# Mutating a nanobody against a VOC domain-containing protein

The target was a VOC domain-containing protein from Coriobacteriaceae.

Target sequence: MQLSYAHTGIPITHQLGGMRYAPPMKLWISDPTISPDGIEYLYFEEGSPAPSMMKTHTHVALSTDDLDEAAAWCDEVVLGPFEDEPLPGMKQDVLFARKDDLLIEFCCSQ

Starting nanobody, numbered sequentially along the chain: QVQLVESGGGLVQAGGSLRLSCAASGSKVRYLIMGWYRQAPGKQRELVAAINTDGDINYADSVKGRFTLSRDNAKNTVYLQMNSLKPEDTAVYYCNVRALPDYWGQGTQVTVSS

Predicted structure:
Amino acid sequence: MQLSYAHTGIPITHQLGGMRYAPPMKLWISDPTISPDGIEYLYFEEGSPAPSMMKTHTHVALSTDDLDEAAAWCDEVVLGPFEDEPLPGMKQDVLFARKDDLLIEFCCSQ
Amino acid sequence: QVQLVESGGGLVQAGGSLRLSCAASGSKVRYLIMGWYRQAPGKQRELVAAINTDGDINYADSVKGRFTLSRDNAKNTVYLQMNSLKPEDTAVYYCNVRALPDYWGQGTQVTVSS
């Protein structure tokens, strides 16, 4: 299993300018590739169906070549796997999992 | 990679019952946010019922008390039990996984005759 750092995500309590909205999760998300700090900020609206750990914990996002091995390395799956397309034509499988008190997002291209 | 297979739609008389099934593969339903939406001709697709990973269930007001959503983790399937059906429940019903973007099944027709 190969792992490489992608970004850190931090849940916050208010919208920032320039966030995109993800209606299924009632979630506003900033783009870590264009922010000066490289951080993905997440604002979950009241009533968001997202798991509570995603709303309360900073997450580390790691790229992996093996999602199943990544999940097995963790203590518990929190959400997923599910398909994500952060840029047009760039599909990835995504999995949120917990290892001890750490929330990890795993991304696997293709 | 989550795949959804819907079943259980059909024609039923008013006051009758149907049970819709959505079998998932590629991920466990326990770790997904799943539910049912419906779309009648000329109307927008609307939420019917959804269950989150914690087991909390949300119903549209128009179906509360008549429809019951359940999840069977062993069969990796989500069910919608529809009782006391009315002609206004006639629609294509879609199984859904909330993701970024959403996954949708192909849909199953429910027709309620008077």

All structures and binding outcomes here were computed predictions, untested by experiment.

## Round 1: positions 100 and 102

Mutating L to M at position 100 and D to G at position 102, both in CDR3, decreased predicted affinity. L100 had rested against target A22 and M25, and D102 against P24 in the target's helix. The variant could not be placed reliably, so its contacts were unknown, though two more flexible residues may have loosened the loop. The starting design remained the template.

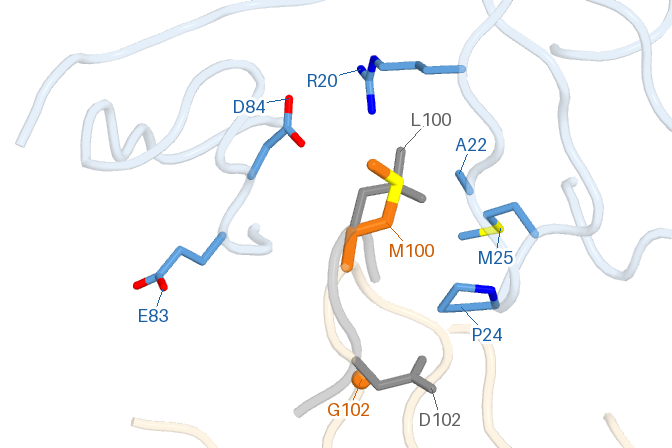
L to M at position 100 and D to G at position 102, with old side chains gray, new ones orange and target residues, including A22, P24 and M25, blue. The close-ups each come from a single predicted structure, whose polar contacts are dashed; a bond that most other predictions lack is treated as absent in the text.

## Round 2: positions 31 and 99

With Y to H at position 31 and A to D at position 99, predicted affinity decreased. In CDR1, Y31 had touched target V77 and made a backbone hydrogen bond to G80, while A99 in CDR3 lay against target F82. No dependable complex emerged. Burying a carboxylate against that phenyl ring could be costly, but the mutations were not separated.

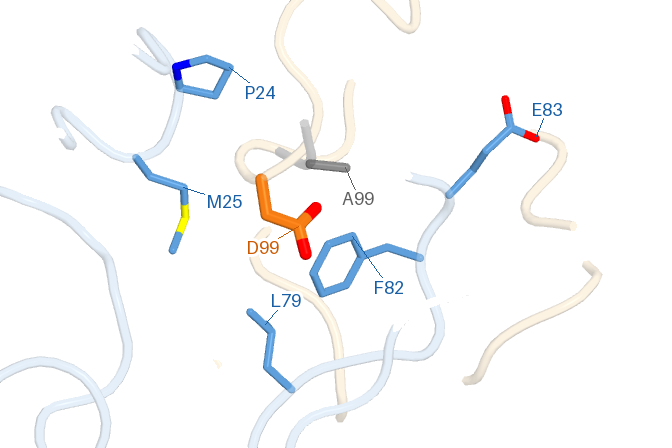
A to D at position 99, near target M25, L79 and F82.

## Round 3: positions 33 and 102

Changing I to T at position 33 and D to Y at position 102 brought a decrease in predicted affinity and an uncertain binding mode. I33 in CDR1 had covered a nonpolar patch formed by target M25, P49 and L79. Smaller, polar threonine might cover it poorly, or tyrosine might crowd target P24.

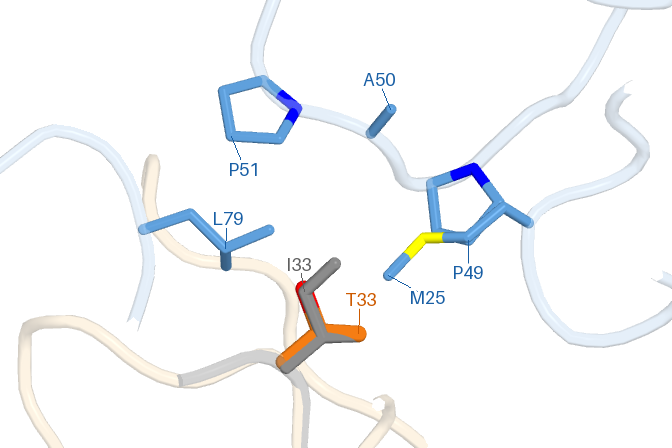
I to T at position 33, overlaid on the template's pose beside target M25, P49 and L79.

## Round 4: position 31

On its own, Y to L at position 31 decreased predicted affinity. Leucine could in principle keep the backbone bond to target G80, so a flat ring may simply suit target V77 better than a branched chain. The variant's model was too uncertain to confirm this.

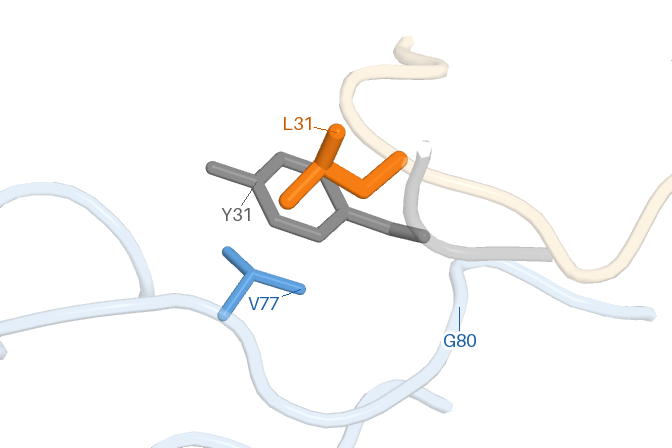
Y to L at position 31, with target V77 and G80.

## Round 5: positions 31 and 33

When Y to L at position 31 was paired with I to L at position 33, predicted affinity decreased relative to the template. The nanobody had no well-defined placement. Shifting the side-chain branch that faced target M25, P49 and L79 evidently did not make up for losing the ring beside V77.

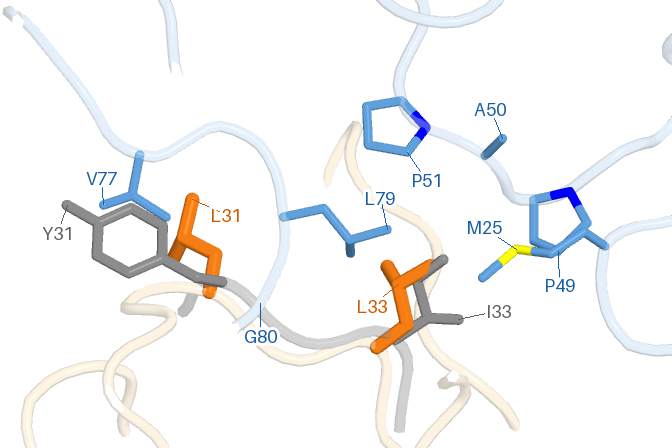
Y to L at position 31 and I to L at position 33, superimposed on the template's pose near target M25, P49, V77 and L79.

## Round 6: positions 31 and 53

Y to F at position 31 came with T to A at position 53, and predicted affinity decreased. Phenylalanine preserved the ring that had met target V77, and T53 in CDR2 had only grazed target P51, V78 and L79. Each mutation removed a hydroxyl, but without a trustworthy structure the contacts offered no explanation.

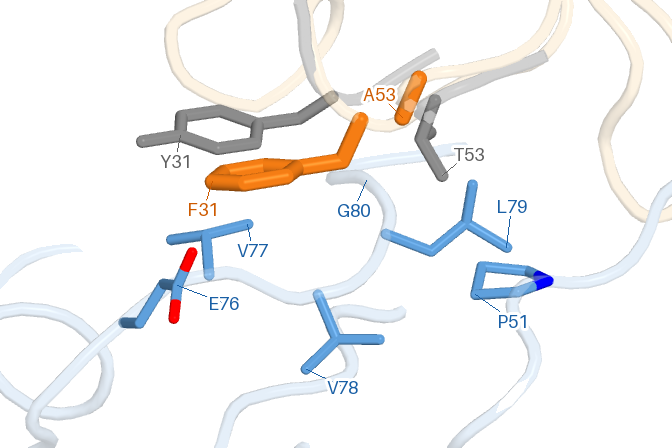
Y to F at position 31 and T to A at position 53, overlaid on the template's pose near target P51, V77 and L79.

## Round 7: positions 27 and 32

Two CDR1 mutations, S to T at position 27 and L to V at position 32, decreased predicted affinity. S27 had hydrogen-bonded to the backbone of target G80 and leaned on P81, while binder L32 lay over that same glycine. The new contacts were unresolved, but branching near the backbone might fit badly against this target loop.

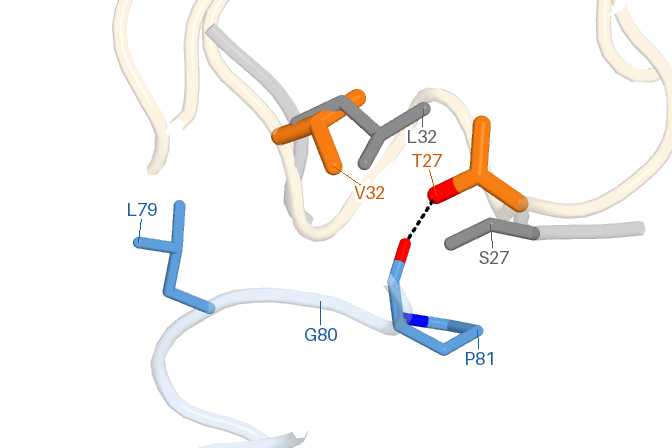
S to T at position 27 and L to V at position 32, beside target L79, G80 and P81.

## Round 8: positions 27 and 32

After S to R at position 27 and L to N at position 32, predicted affinity decreased, and no convincing docking remained. Long arginine would probably struggle to reproduce serine's short-range bond to target G80, and asparagine put a polar amide where leucine had offered a nonpolar surface. Either could have mattered.

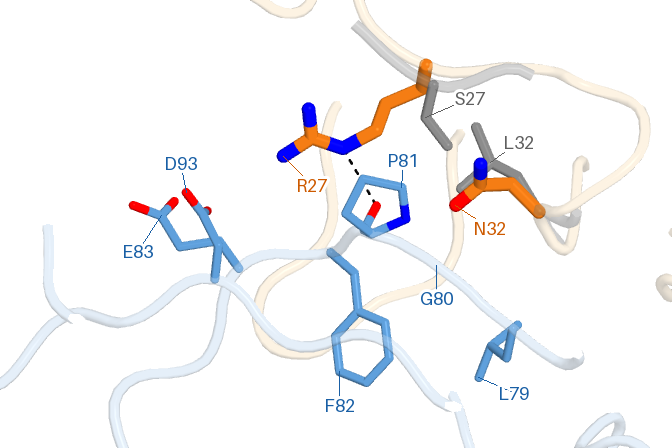
S to R at position 27 and L to N at position 32, near target G80, P81, E83 and D93.

## Round 9: position 33

The single mutation I to L at position 33 decreased predicted affinity and left the complex poorly defined. Since the two residues are isomers, the patch of target M25, P49 and L79 seemed to select for shape as well as hydrophobicity.

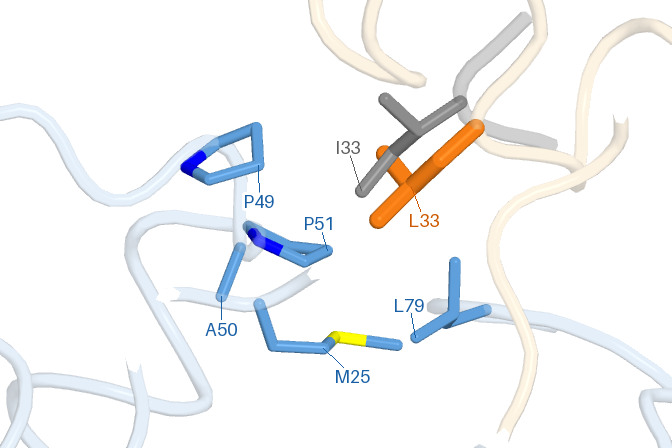
I to L at position 33, among target M25, P49 and L79.

## Round 10: positions 27 and 31

Combining S to T at position 27 with Y to R at position 31 gave a decrease in predicted affinity. The variant's orientation was unclear. Threonine may have disturbed the bond to target G80, or flexible, charged arginine may have been a poor partner for target V77.

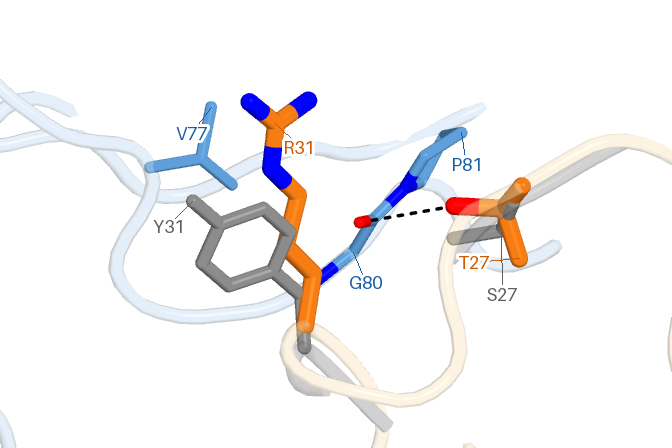
S to T at position 27 and Y to R at position 31, with target V77, G80 and P81.

## Round 11: positions 99 and 100

In CDR3, A to M at position 99 and L to H at position 100 together decreased predicted affinity. The original pair had bridged target F82, A22 and M25, whereas the new pair could not be located with confidence. Methionine might have been too bulky there, or histidine too polar.

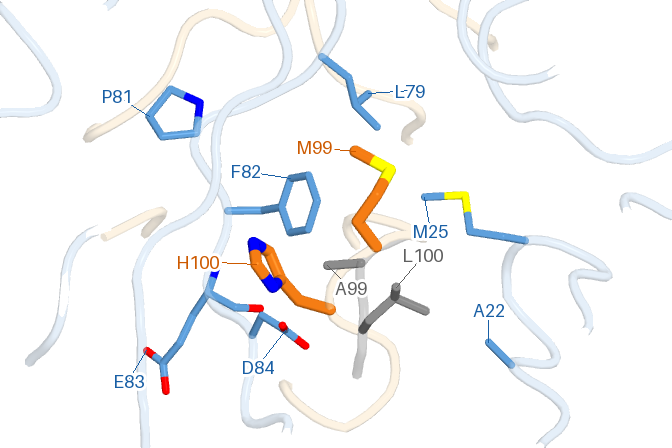
A to M at position 99 and L to H at position 100, superimposed on the template's pose near target A22, M25 and F82.

## Round 12: position 53

T to A at position 53 was enough by itself to decrease predicted affinity and leave the placement doubtful. Threonine's glancing contacts with target P51, V78 and L79 did not explain this. The result did mean that phenylalanine could not be singled out for the decrease in round 6.

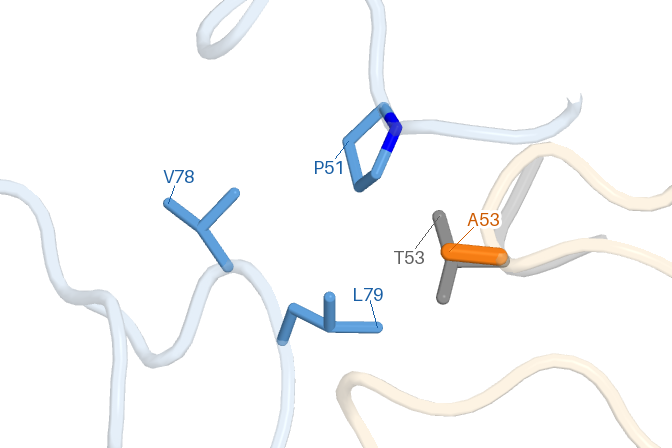
T to A at position 53, overlaid on the template's pose beside target P51, V78 and L79.

## Round 13: position 100

With L to H at position 100 alone, predicted affinity decreased. No reliable arrangement replaced leucine's contacts with target A22 and M25. Both are nonpolar, and probably offered little to compensate for stripping water from an imidazole.

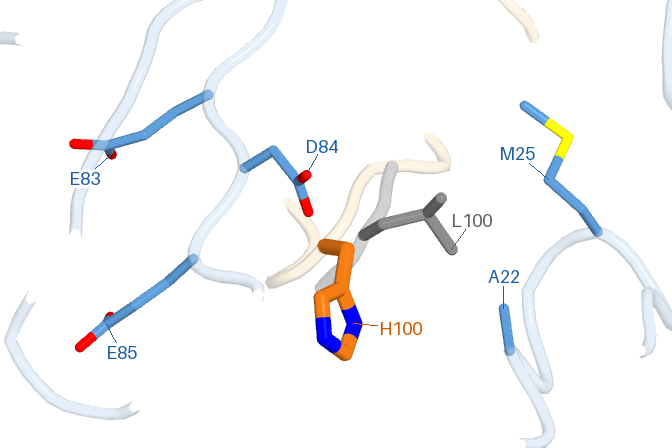
L to H at position 100, near target A22, M25 and D84.

## Round 14: position 102

Mutating D to L at position 102 decreased predicted affinity, so the starting design was still the template. Leucine might seem a natural partner for target P24, yet the modelled complex became uncertain. Aspartate may have supported the loop's shape or solvation, consistent with the glycine and tyrosine variants.

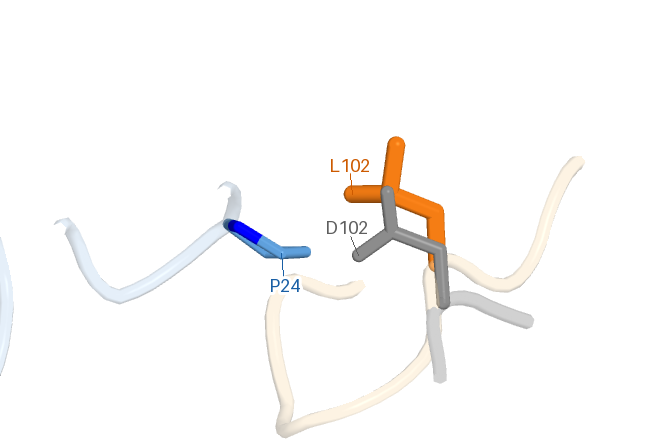
D to L at position 102, beside target P24.

## Round 15: positions 31 and 103

Y to H at position 31 and Y to G at position 103 produced a large increase in predicted affinity, and both entered the template. H31 kept the contact with target V77 and the backbone bond to G80. In CDR3, Y103 had lain against target F82 and E83 and bonded to the latter's backbone, whereas G103 made no persistent contact. Meanwhile, binder L100 gained target P24 and lost A22.

Removing the large ring may have let CDR3 settle differently. Neither mutation was tested alone, however, and the same histidine had accompanied a decrease in round 2, so the credit belonged to the pair.

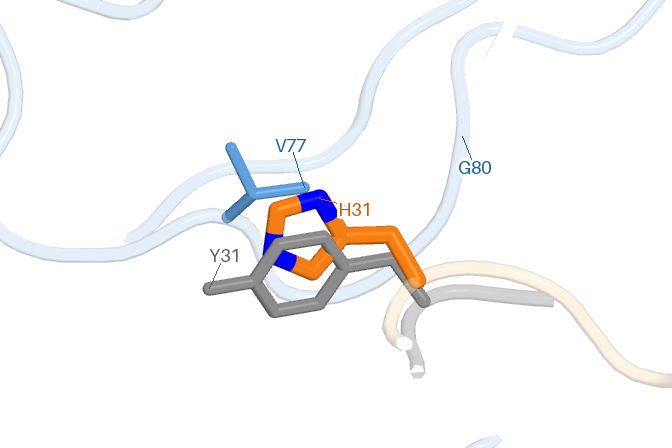
Y to H at position 31, with target V77 and G80.

## Round 16: positions 98 and 100

Following R to K at position 98 and L to F at position 100, predicted affinity increased, and both were carried forward. K98 touched target P24 just as arginine had. In the updated template, L100 met target P24, F82 and D84 and formed backbone hydrogen bonds with E83 and E85. F100 kept all of these and also reached target A22 and M25. The larger nonpolar ring plausibly filled the space better, although lysine may have contributed.

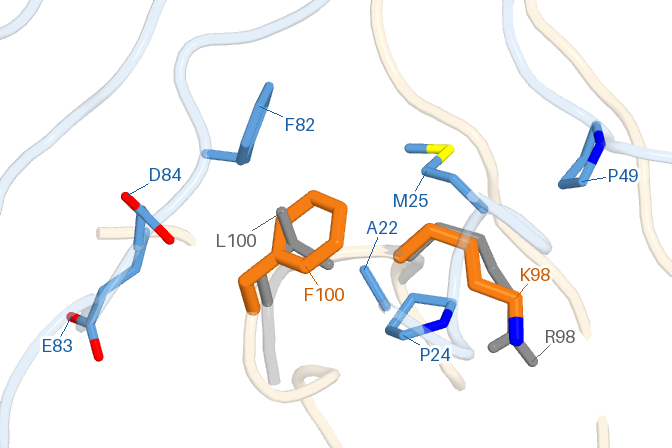
R to K at position 98 and L to F at position 100, among target A22, P24, M25 and F82.

## Round 17: positions 31 and 54

H to L at position 31 and D to Q at position 54 sharply decreased predicted affinity, and neither was kept. H31 had engaged target V77 and G80, while D54 in CDR2 only brushed target S52. The variant had no credible placement. Losing the ring was a plausible cause, given round 4, but glutamine could not be cleared.

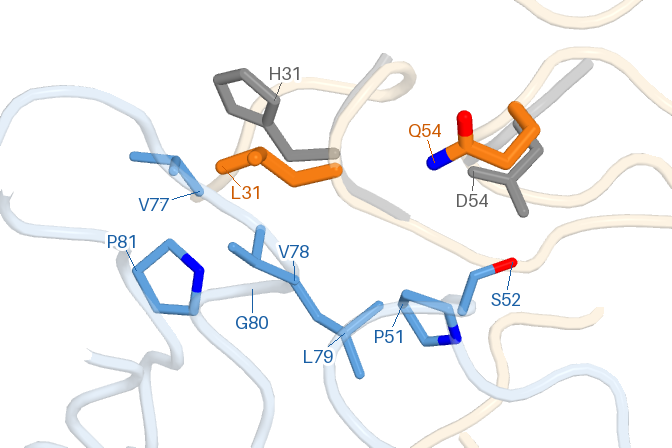
H to L at position 31 and D to Q at position 54, overlaid on the template's pose near target S52, V77 and G80.

## Round 18: position 101

Changing P to R at position 101 increased predicted affinity, making this variant the template. At this CDR3 site, proline had merely skimmed target E85, whereas arginine formed salt bridges with both E83 and E85. Its neighbour F100 lost target P24 and the backbone bonds to those glutamates, but gained L27, I29 and F96 on the target's strands. The benefit may therefore have come from both charge pairing and a reseated phenyl ring.

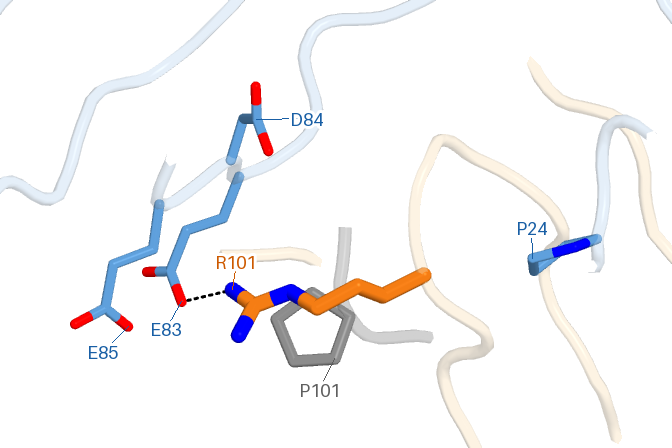
P to R at position 101, near target E83, D84 and E85.

## Round 19: positions 32 and 100

With L to F at position 32 and F to T at position 100, predicted affinity decreased greatly, and the template stood. L32 had only light contact with target L79, G80 and P81, but F100 had nestled among target A22, L27, I29, F82, D84 and F96. The new geometry was unreliable. Threonine probably could not fill that pocket, though added bulk at position 32 may also have hurt.

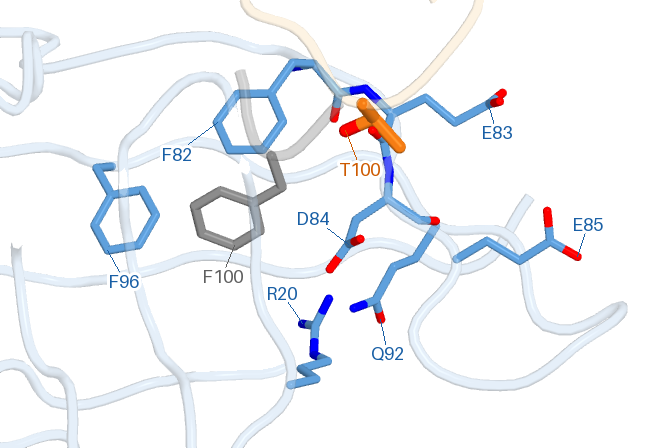
F to T at position 100, superimposed on the template's pose near target F82, D84 and F96.

## What the predictions favored

The best design came from round 18, with a confidently modelled interface and a large increase in predicted affinity over the start. It carried H31, K98, F100, R101 and G103.

Final sequence: QVQLVESGGGLVQAGGSLRLSCAASGSKVRHLIMGWYRQAPGKQRELVAAINTDGDINYADSVKGRFTLSRDNAKNTVYLQMNSLKPEDTAVYYCNVKAFRDGWGQGTQVTVSS

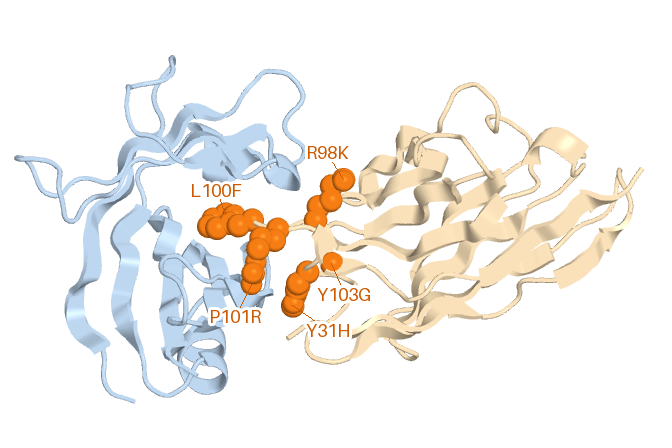
The final complex, with the target pale blue, the nanobody pale orange and side chains differing from the start as orange spheres.

In CDR3, the predictions favored a large nonpolar ring at position 100 for the pocket lined by target L27, I29, F82 and F96, and a positive side chain at 101 for target E83 and E85. Around these, the binder's small A99 met target F82, and its K98 and D102 met target P24. Glycine at 103 was favored together with histidine at 31.

In CDR1, they favored isoleucine at 33 against target M25, P49 and L79, and histidine or tyrosine at 31 beside target V77. Serine stayed at 27, where it ended up bonded to the backbone of target P81. Framework Q1 also touched target E83 but was never varied.

The clearest things to avoid, each predicted to decrease affinity alone, were leucine at binder positions 31, 33 or 102, histidine at 100 and alanine at 53. The evidence against changing S27, L32, D54 or A99, or placing threonine at 100, came only from paired mutations and was less certain.